Designing a minibinder against shikimate kinase

The target is shikimate kinase from Actinomycetota: MATLWLIGMMGSGKTAVAPLVAARLDLPWYDTDREIEARSGRSLAALITEDEPGFRALERAEVARLAGRDAVVACGGGVVLDDATVTLMRETGRVIHLDASPVTLAARLGKGEGRPLLAEGVEAALLRIDRERAERYAAAAHAVVDAEDVEETVAERVVDAWNLSS

The starting binder is: SKEIVKEIFEEMRKADAENKKKFLEELDKFLDEAKFTEEEKKEIFEYLDEYAKNNDMTEKELIVYLHAKKKVEENPAKQ

Folding the sequences together gives this model.
């Protein structure tokens, strides 16, 4: 049994791609941020704002709970900040990085209700965060998938990467 | 309205961790309970986008910004 771990920046499409991959593989799927929110009854924004180290501990616990299941798991953008979590993901399955440019990340984050995100500050923040995390994503990933495409095509690339690792 | 969201957002940025919790809870309560006209939603979005344009946001601030936008989008519109 092995877990398919999706990692990448916020806006890379992990939550949209995960169910498509899961359907192709006939597996359940989970989103660690959604699981944390459901279990705590609190929003991600509240948890991170009040106690970021505590949020990272919750994130680690969700990864540990899901590790080794036959499932597709979309992980938060900061999951790679904790080395123990990365080690667990790599030991219990395959880590696949959804890679997208900051322009694409910003556009995807801004798509709520047909209102594209136009603020230059969002793109600049994403670029800075992505640069800060680039080495961590690279060290964590077994495979990198180009996410600069429609979700169905990106899902096919993830399935291909998963099958090649068999 | 926009003025309430703006005041909460500005106070939240200046606050220590305990007070940030209070302001975020206040923001969530306001965004959940209010019913906005489409014009009010537009005004709130314009403020949030201007805030993002004029500030170097940390990851935490980006998460709060996106959270607020989503809540406004999901708010049941008043005619």
């Amino acid at each position: 049994m092995a877990t398919l771990w999706l990692i990448g920046m916020m806006g890379s499409g992990k939550t949209a791609v995960a169910p498509l991959v899961a359907a192709r593989l006939d597996l359940p799927w989970y989103d660690t941020d959604r699981e944390i929110e459901a279990r705590s009854g609190r929003s991600l924004a509240a948890l991170i704002t009040e106690d970021e180290p505590g949020f990272r501990a919750l994130e680690r616990a969700e990864v540990a709970r899901l590790a080794g299941r036959d499932a597709v798991v979309a992980c938060g953008g900061g999951v790679v900040l904790d080395d123990a979590t990365v080690t667990l993901m790599r030991e219990t399955g395959r880590v696949i990085h959804l890679d997208a440019s900051p322009v694409t990340l910003a556009a995807r984050l801004g798509k709520g209700e047909g209102r594209p995100l136009l603020a230059e500050g969002v793109e600049a923040a994403l670029l800075r965060i992505d640069r800060e995390r680039a080495e961590r994503y690279a060290a964590a990933a077994h495979a990198v998938v180009d996410a600069e495409d429609v979700e169905e095509t990106v899902a096919e690339r993830v399935v291909d990467a998963w099958n090649l690792s068999s | 309205s926009k003025e309430i969201v703006k005041e909460i957002f500005e106070e939240m940025r200046k606050a220590d961790a305990e007070n940030k919790k209070k302001f975020l809870e206040e923001l969530d309560k306001f965004l959940d309970e209010a019913k906005f006209t489409e014009e009010e939603k537009k005004e709130i979005f314009e403020y949030l986008d201007e805030y993002a344009k004029n500030n170097d946001m940390t990851e935490k601030e980006l998460i709060v910004y996106l959270h607020a936008k989503k809540k406004v989008e999901e708010n049941p519109a008043k005619q």

All structures and changes in binding described here come from computation, not experiment.

Problem: The starting binder is our working design. In its fourth helix, Glu59 forms salt bridges with target Arg56 and Arg133, and Leu66 touches target Leu109. What follows from swapping Glu59 to Asp and Leu66 to Val?

Solution: A predicted loss. Asp59 pairs with target Arg128 instead, while Val66 touches target Leu109 and Met10. The shorter acid probably cannot reach its former partners.

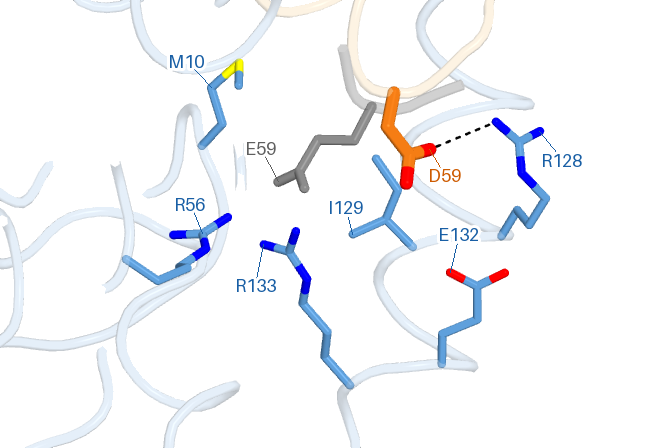
Glu59 to Asp near target Arg56, Arg128 and Arg133, with the old side chain gray, the new one orange and target residues blue. The close-ups each come from a single predicted structure, whose polar contacts are dashed; the description keeps to bonds found in a majority of the models.

Problem: Glu38, in helix 3, has no lasting target contact. What about Glu38 to Ser, with the salt-bridging Glu59 to Gly?

Solution: The variant is predicted to bind more weakly. Ser38 stays uninvolved, and Gly59 only grazes target Met10 and Ile129, so the missing salt bridges are the likely cause.

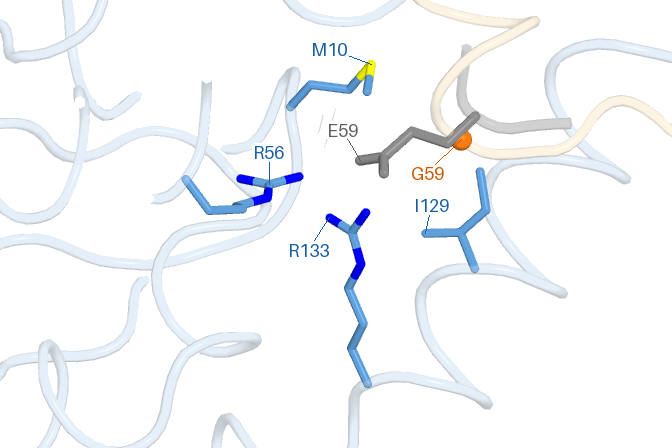
Glu59 to Gly beside target Met10, Arg56, Ile129 and Arg133.

Problem: In helix 4, Lys60 touches target Ile48 and pairs with target Glu52, while His67 rests on target Ala45. How do Lys60 to Gln and His67 to Tyr fare?

Solution: They bring a predicted gain, and both enter the working design. Gln60 meets target Thr49, and Tyr67 spans target Ser43 and Ala45. This packing may outweigh the lost salt bridge, though neither swap can be credited alone.

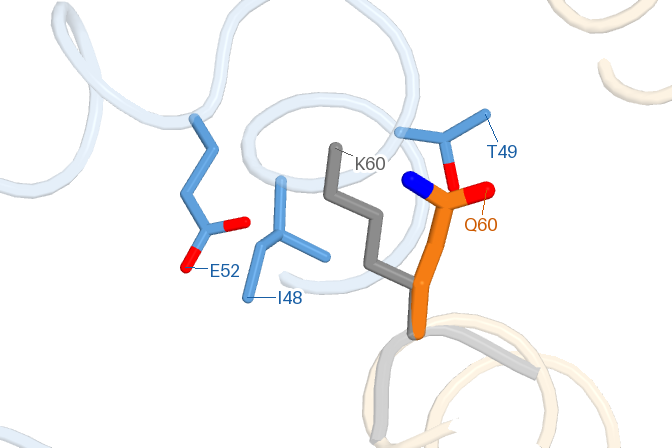
Lys60 to Gln beside target Ile48, Thr49 and Glu52.

Problem: Phe45, in helix 3, lies against target Arg115. The loop residue Met57 touches target Ala125, and its backbone hydrogen-bonds to target Arg128. What do Phe45 to Tyr and Met57 to Arg do?

Solution: They cause a large predicted loss, leaving no reliable model of the complex. Repulsion between Arg57 and target Arg128 is one possibility.

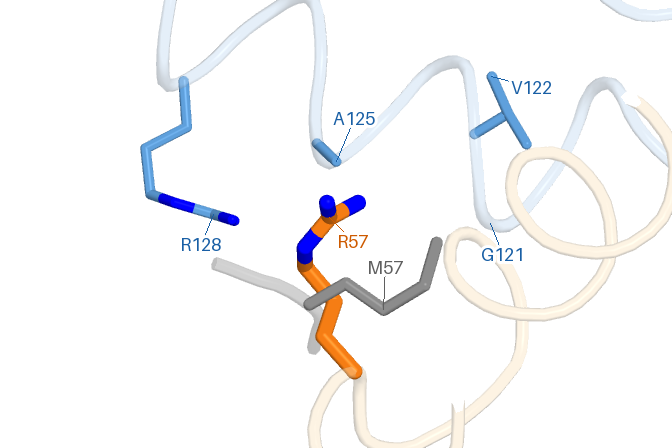
Met57 to Arg, overlaid on the earlier pose, near target Val122, Ala125 and Arg128.

Problem: Leu24, in helix 2, contacts target Ala46 and Thr49, and Tyr67 covers target Ser43 and Ala45. What comes of Leu24 to Lys and Tyr67 to Gly?

Solution: This variant is predicted to bind much more weakly. Lys24 only brushes the target and Gly67 loses contact, suggesting that this patch needs bulky, largely nonpolar cover.

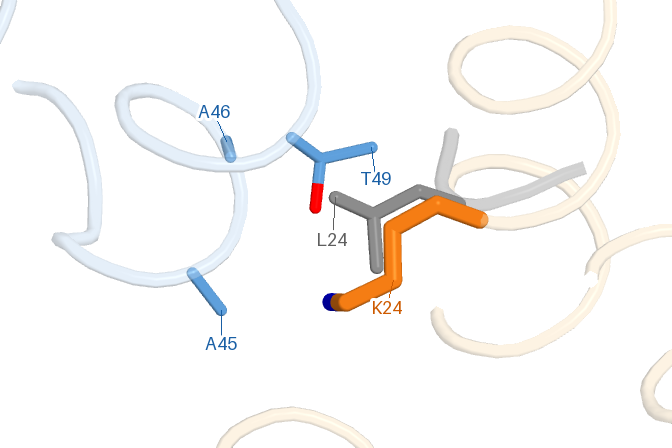
Leu24 to Lys beside target Ala45, Ala46 and Thr49.

Problem: This round swaps Leu24 to Ala and Glu59 to Ala, changing the residues that meet target Ala46 and Thr49 and target Arg56 and Arg133, respectively. What happens?

Solution: The predicted loss is large, and the binder's placement becomes uncertain. Alanine presumably offers too little reach at one site and no charge at the other.

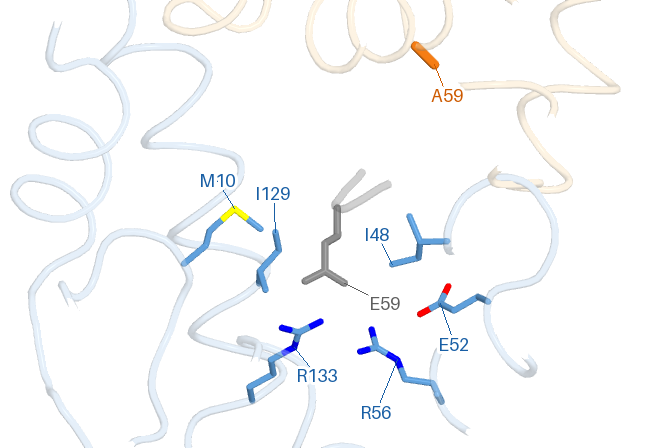
Glu59 to Ala, overlaid on the earlier pose, near target Arg56 and Arg133.

Problem: Leu24 still sits on target Ala46 and Thr49, while Glu46, in helix 3, has no regular partner. What about Leu24 to Phe and Glu46 to Asp?

Solution: The binder is predicted to bind more tightly, and both swaps are kept. Phe24 adds target Ala45 to leucine's contacts, while Asp46 stays off the interface. The broader ring is the likelier contributor, although it is not tested alone.

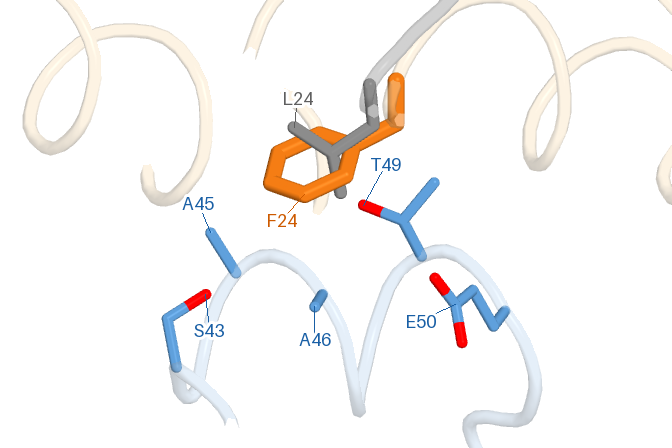
Leu24 to Phe beside target Ala45, Ala46 and Thr49.

Problem: Lys20, in helix 2, skims target Thr49, and Phe45 leans on target Arg115. How does binding respond to Lys20 to Asn and Phe45 to Val?

Solution: With a predicted loss. Asn20 skims the same threonine, but Val45 no longer holds target Arg115, probably because it is too short.

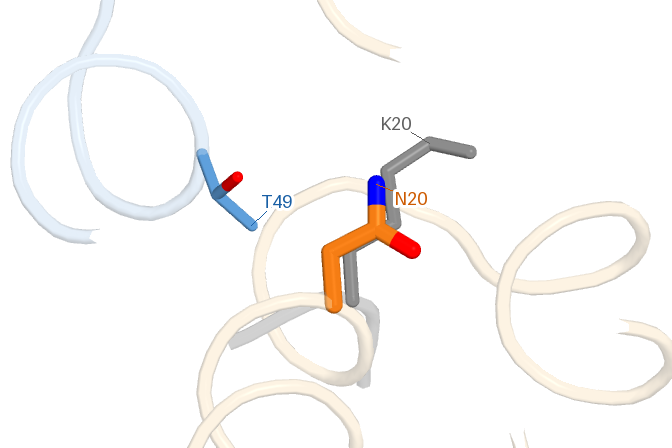
Lys20 to Asn beside target Thr49.

Problem: Along helix 4, Leu66 touches target Leu109 and Glu73 touches target Glu113. What results from Leu66 to Lys and Glu73 to Pro?

Solution: A large predicted loss, with no dependable bound arrangement. Lysine brings charge to a nonpolar contact and proline tends to break helices, so either could be responsible.

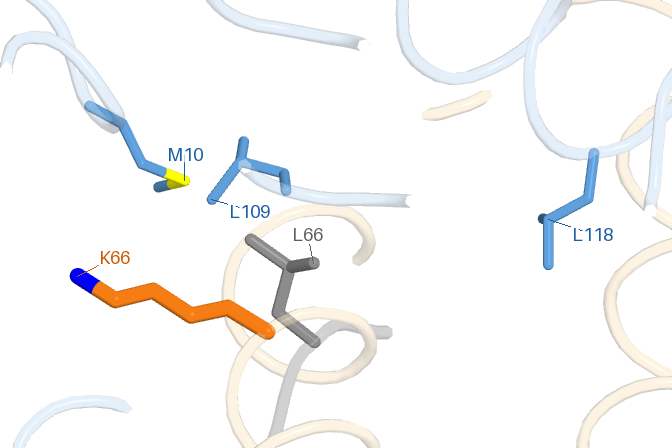
Leu66 to Lys near target Met10, Leu109 and Leu118.

Problem: Ala52, in helix 3, lightly meets target Ala119, Gly121 and Val122, while Gln60 rests on target Ile48 and Thr49. What do Ala52 to Leu and Gln60 to Gly yield?

Solution: The design is predicted to bind far more weakly. Leu52 settles against target Gly121, but Gly60 hardly reaches target Ile48. Glycine removes packing and may also loosen its helix.

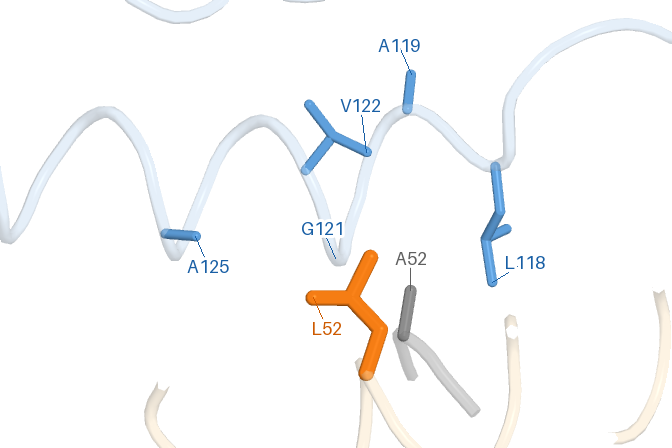
Ala52 to Leu near target Ala119, Gly121 and Val122.

Problem: Gln60 contacts target Ile48 and Thr49, and Glu73 sits against the like-charged target Glu113. What is the effect of Gln60 to Phe and Glu73 to Ala?

Solution: A large predicted loss follows. Phe60 keeps only target Thr49, and Ala73 just brushes target Arg115. Binder Ile63 also loses target Met10, and binder Tyr67 loses target Ser43, so the new ring may shift helix 4.

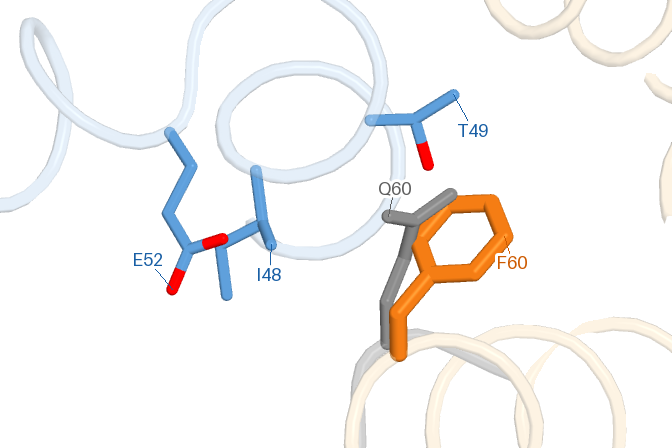
Gln60 to Phe beside target Ile48, Thr49 and Glu52.

Problem: Lys21, in helix 2, touches target Glu50, and Glu59 pairs with target Arg56 and Arg133. How do Lys21 to Glu and Glu59 to Gln turn out?

Solution: The predicted loss is large, and no clear binding mode emerges. Glu21 may repel target Glu50, while neutral Gln59 cannot form salt bridges.

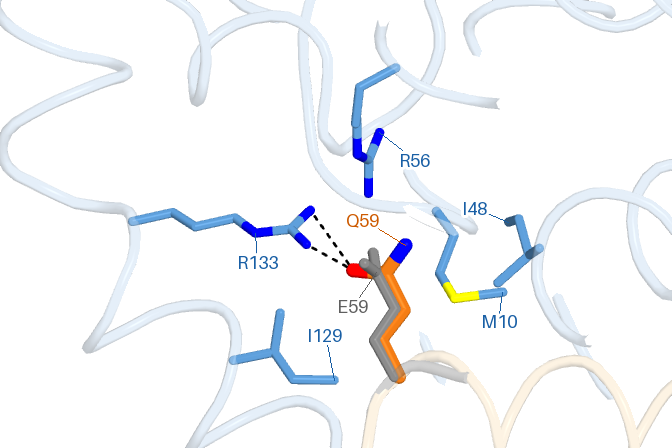
Glu59 to Gln near target Arg56, Ile129 and Arg133.

Problem: Lys20 grazes target Thr49, and the loop residue Asp56 forms a salt bridge with target Arg128. What follows Lys20 to Glu and Asp56 to Glu?

Solution: This binder is predicted to bind much more weakly and cannot be placed reliably. Position 56 keeps its charge and position 20 had little contact, so the contacts do not readily explain the result.

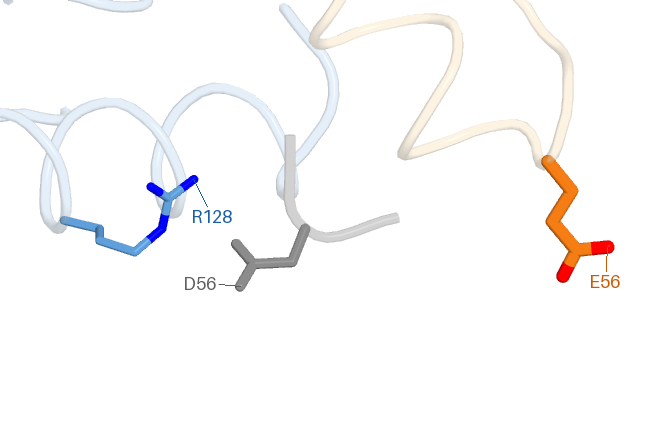
Asp56 to Glu, overlaid on the earlier pose, beside target Arg128.

Problem: Phe24 covers target Ala45, Ala46 and Thr49, while Tyr65, in helix 4, lies on target Val122. What about Phe24 to Tyr and Tyr65 to Arg?

Solution: They give a large predicted loss and no trustworthy complex. Both add polarity at mostly nonpolar contacts, where burying it may be costly.

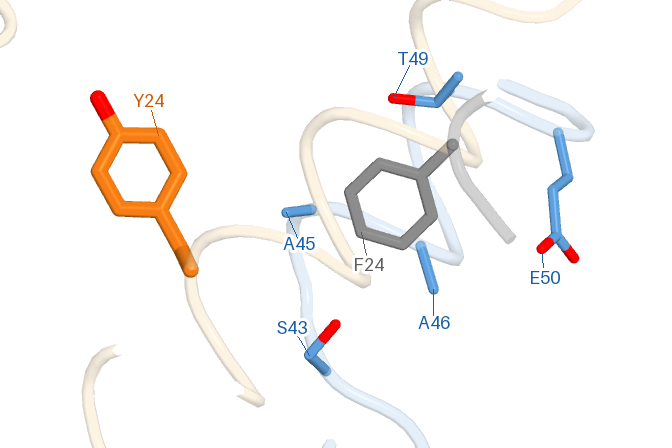
Phe24 to Tyr, overlaid on the earlier pose, near target Ala45, Ala46 and Thr49.

Problem: Lys21 meets target Glu50, and Tyr67 meets target Ser43 and Ala45. What happens with Lys21 to His and Tyr67 to Asn?

Solution: The round ends in a predicted loss. His21 touches target Thr49 and Glu50, but Asn67 retains only target Ala45. Losing the ring's coverage plausibly outweighs the added contact.

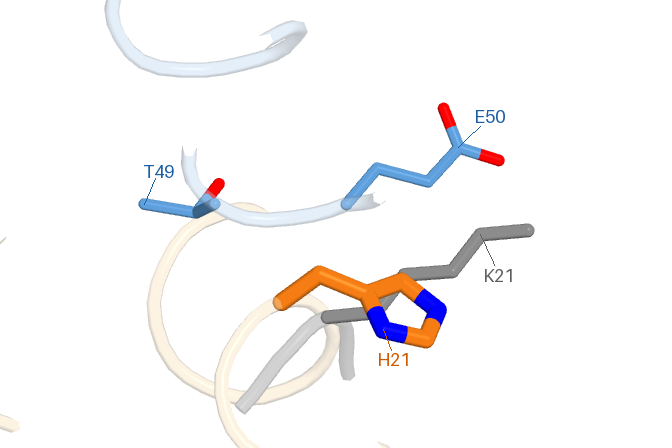
Lys21 to His beside target Thr49 and Glu50.

Problem: Phe45 contacts target Arg115, and Ile63, in helix 4, sits among target Met10, Ala45 and Ile48. What do Phe45 to Leu and Ile63 to Phe do?

Solution: They produce a predicted gain and join the working design. Leu45 keeps target Arg115, Phe63 adds target Leu44, and Gln60 gains a hydrogen bond to target Thr49, though Glu59 leaves target Met10. The ring may fill this hydrophobic patch better, but the swaps' effects cannot be separated.

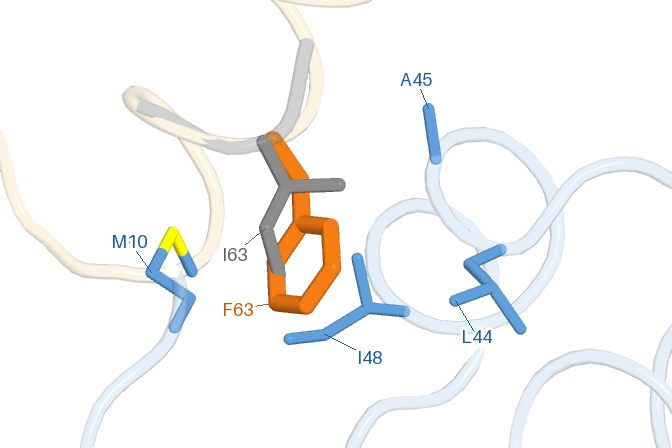
Ile63 to Phe among target Met10, Leu44, Ala45 and Ile48.

Problem: Phe24 lies over target Ala45, Ala46 and Thr49, and Gln60 now hydrogen-bonds to that threonine. How do Phe24 to Met and Gln60 to Phe fare?

Solution: The variant is predicted to bind far more weakly, with its position unresolved. Giving up both a flat packing surface at 24 and a hydrogen bond at 60 could explain it.

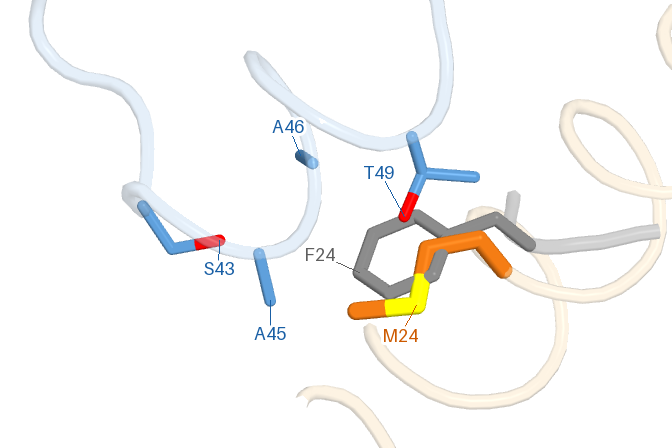
Phe24 to Met near target Ala45, Ala46 and Thr49.

Problem: Gln60 touches target Ile48 and hydrogen-bonds to target Thr49, while Val64, a helical turn away, skims target Ala45 and Thr49. What comes of Gln60 to Met and Val64 to Ala?

Solution: A large predicted loss. Met60 keeps the packing without the hydrogen bond, Ala64 only grazes target Thr49, and Tyr67 loses target Ser43. Glutamine's polar tip may matter, as may valine's bulk.

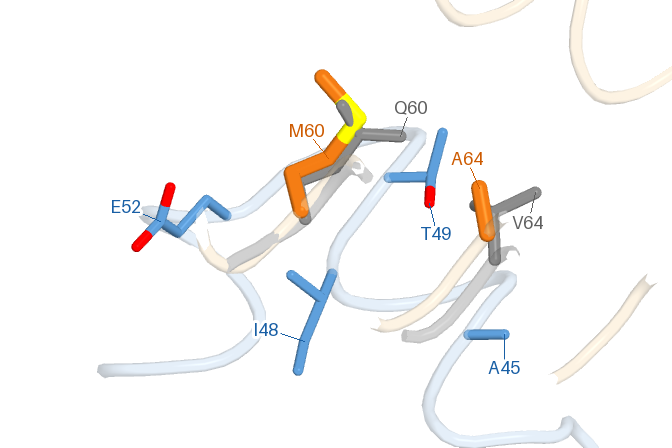
Gln60 to Met and Val64 to Ala near target Ala45, Ile48 and Thr49.

The best design carries Leu24 to Phe, Phe45 to Leu, Glu46 to Asp, Lys60 to Gln, Ile63 to Phe and His67 to Tyr, and is predicted to bind much more tightly than the start: SKEIVKEIFEEMRKADAENKKKFFEELDKFLDEAKFTEEEKKEILDYLDEYAKNNDMTEQELFVYLYAKKKVEENPAKQ

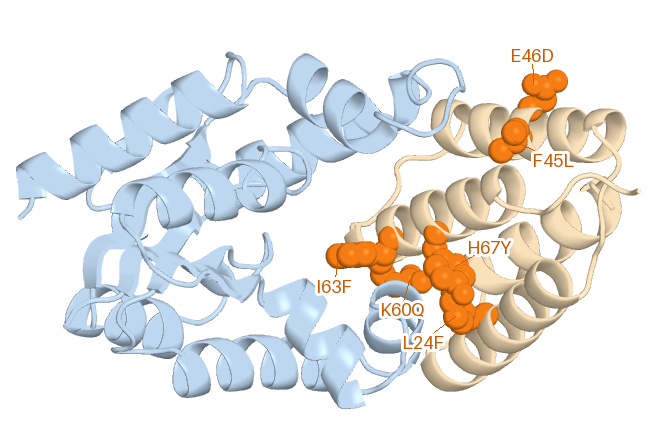
The final complex, with the target pale blue, the binder pale orange and side chains that differ from the start as orange spheres.

The predictions favor aromatic cover for the target's surface from Ser43 to Thr49, supplied by binder Phe24, Phe63 and Tyr67. They also favor two polar residues in helix 4: Glu59, with the length and charge to reach target Arg56 and Arg133, and Gln60, which hydrogen-bonds to target Thr49. Binder Met57, Leu62, Tyr65 and Leu66 cover the target's nonpolar Met10, Leu109, Val122 and Leu126, while leucine at binder position 45 suffices to reach target Arg115.

Because the swaps come in pairs, the warnings are inferences. The predictions disfavor shortening or neutralizing binder Glu59, replacing Gln60 with glycine or a hydrophobic residue, shrinking positions 24 or 67, adding charge at 24, 57, 65 or 66, and putting glycine or proline into helix 4.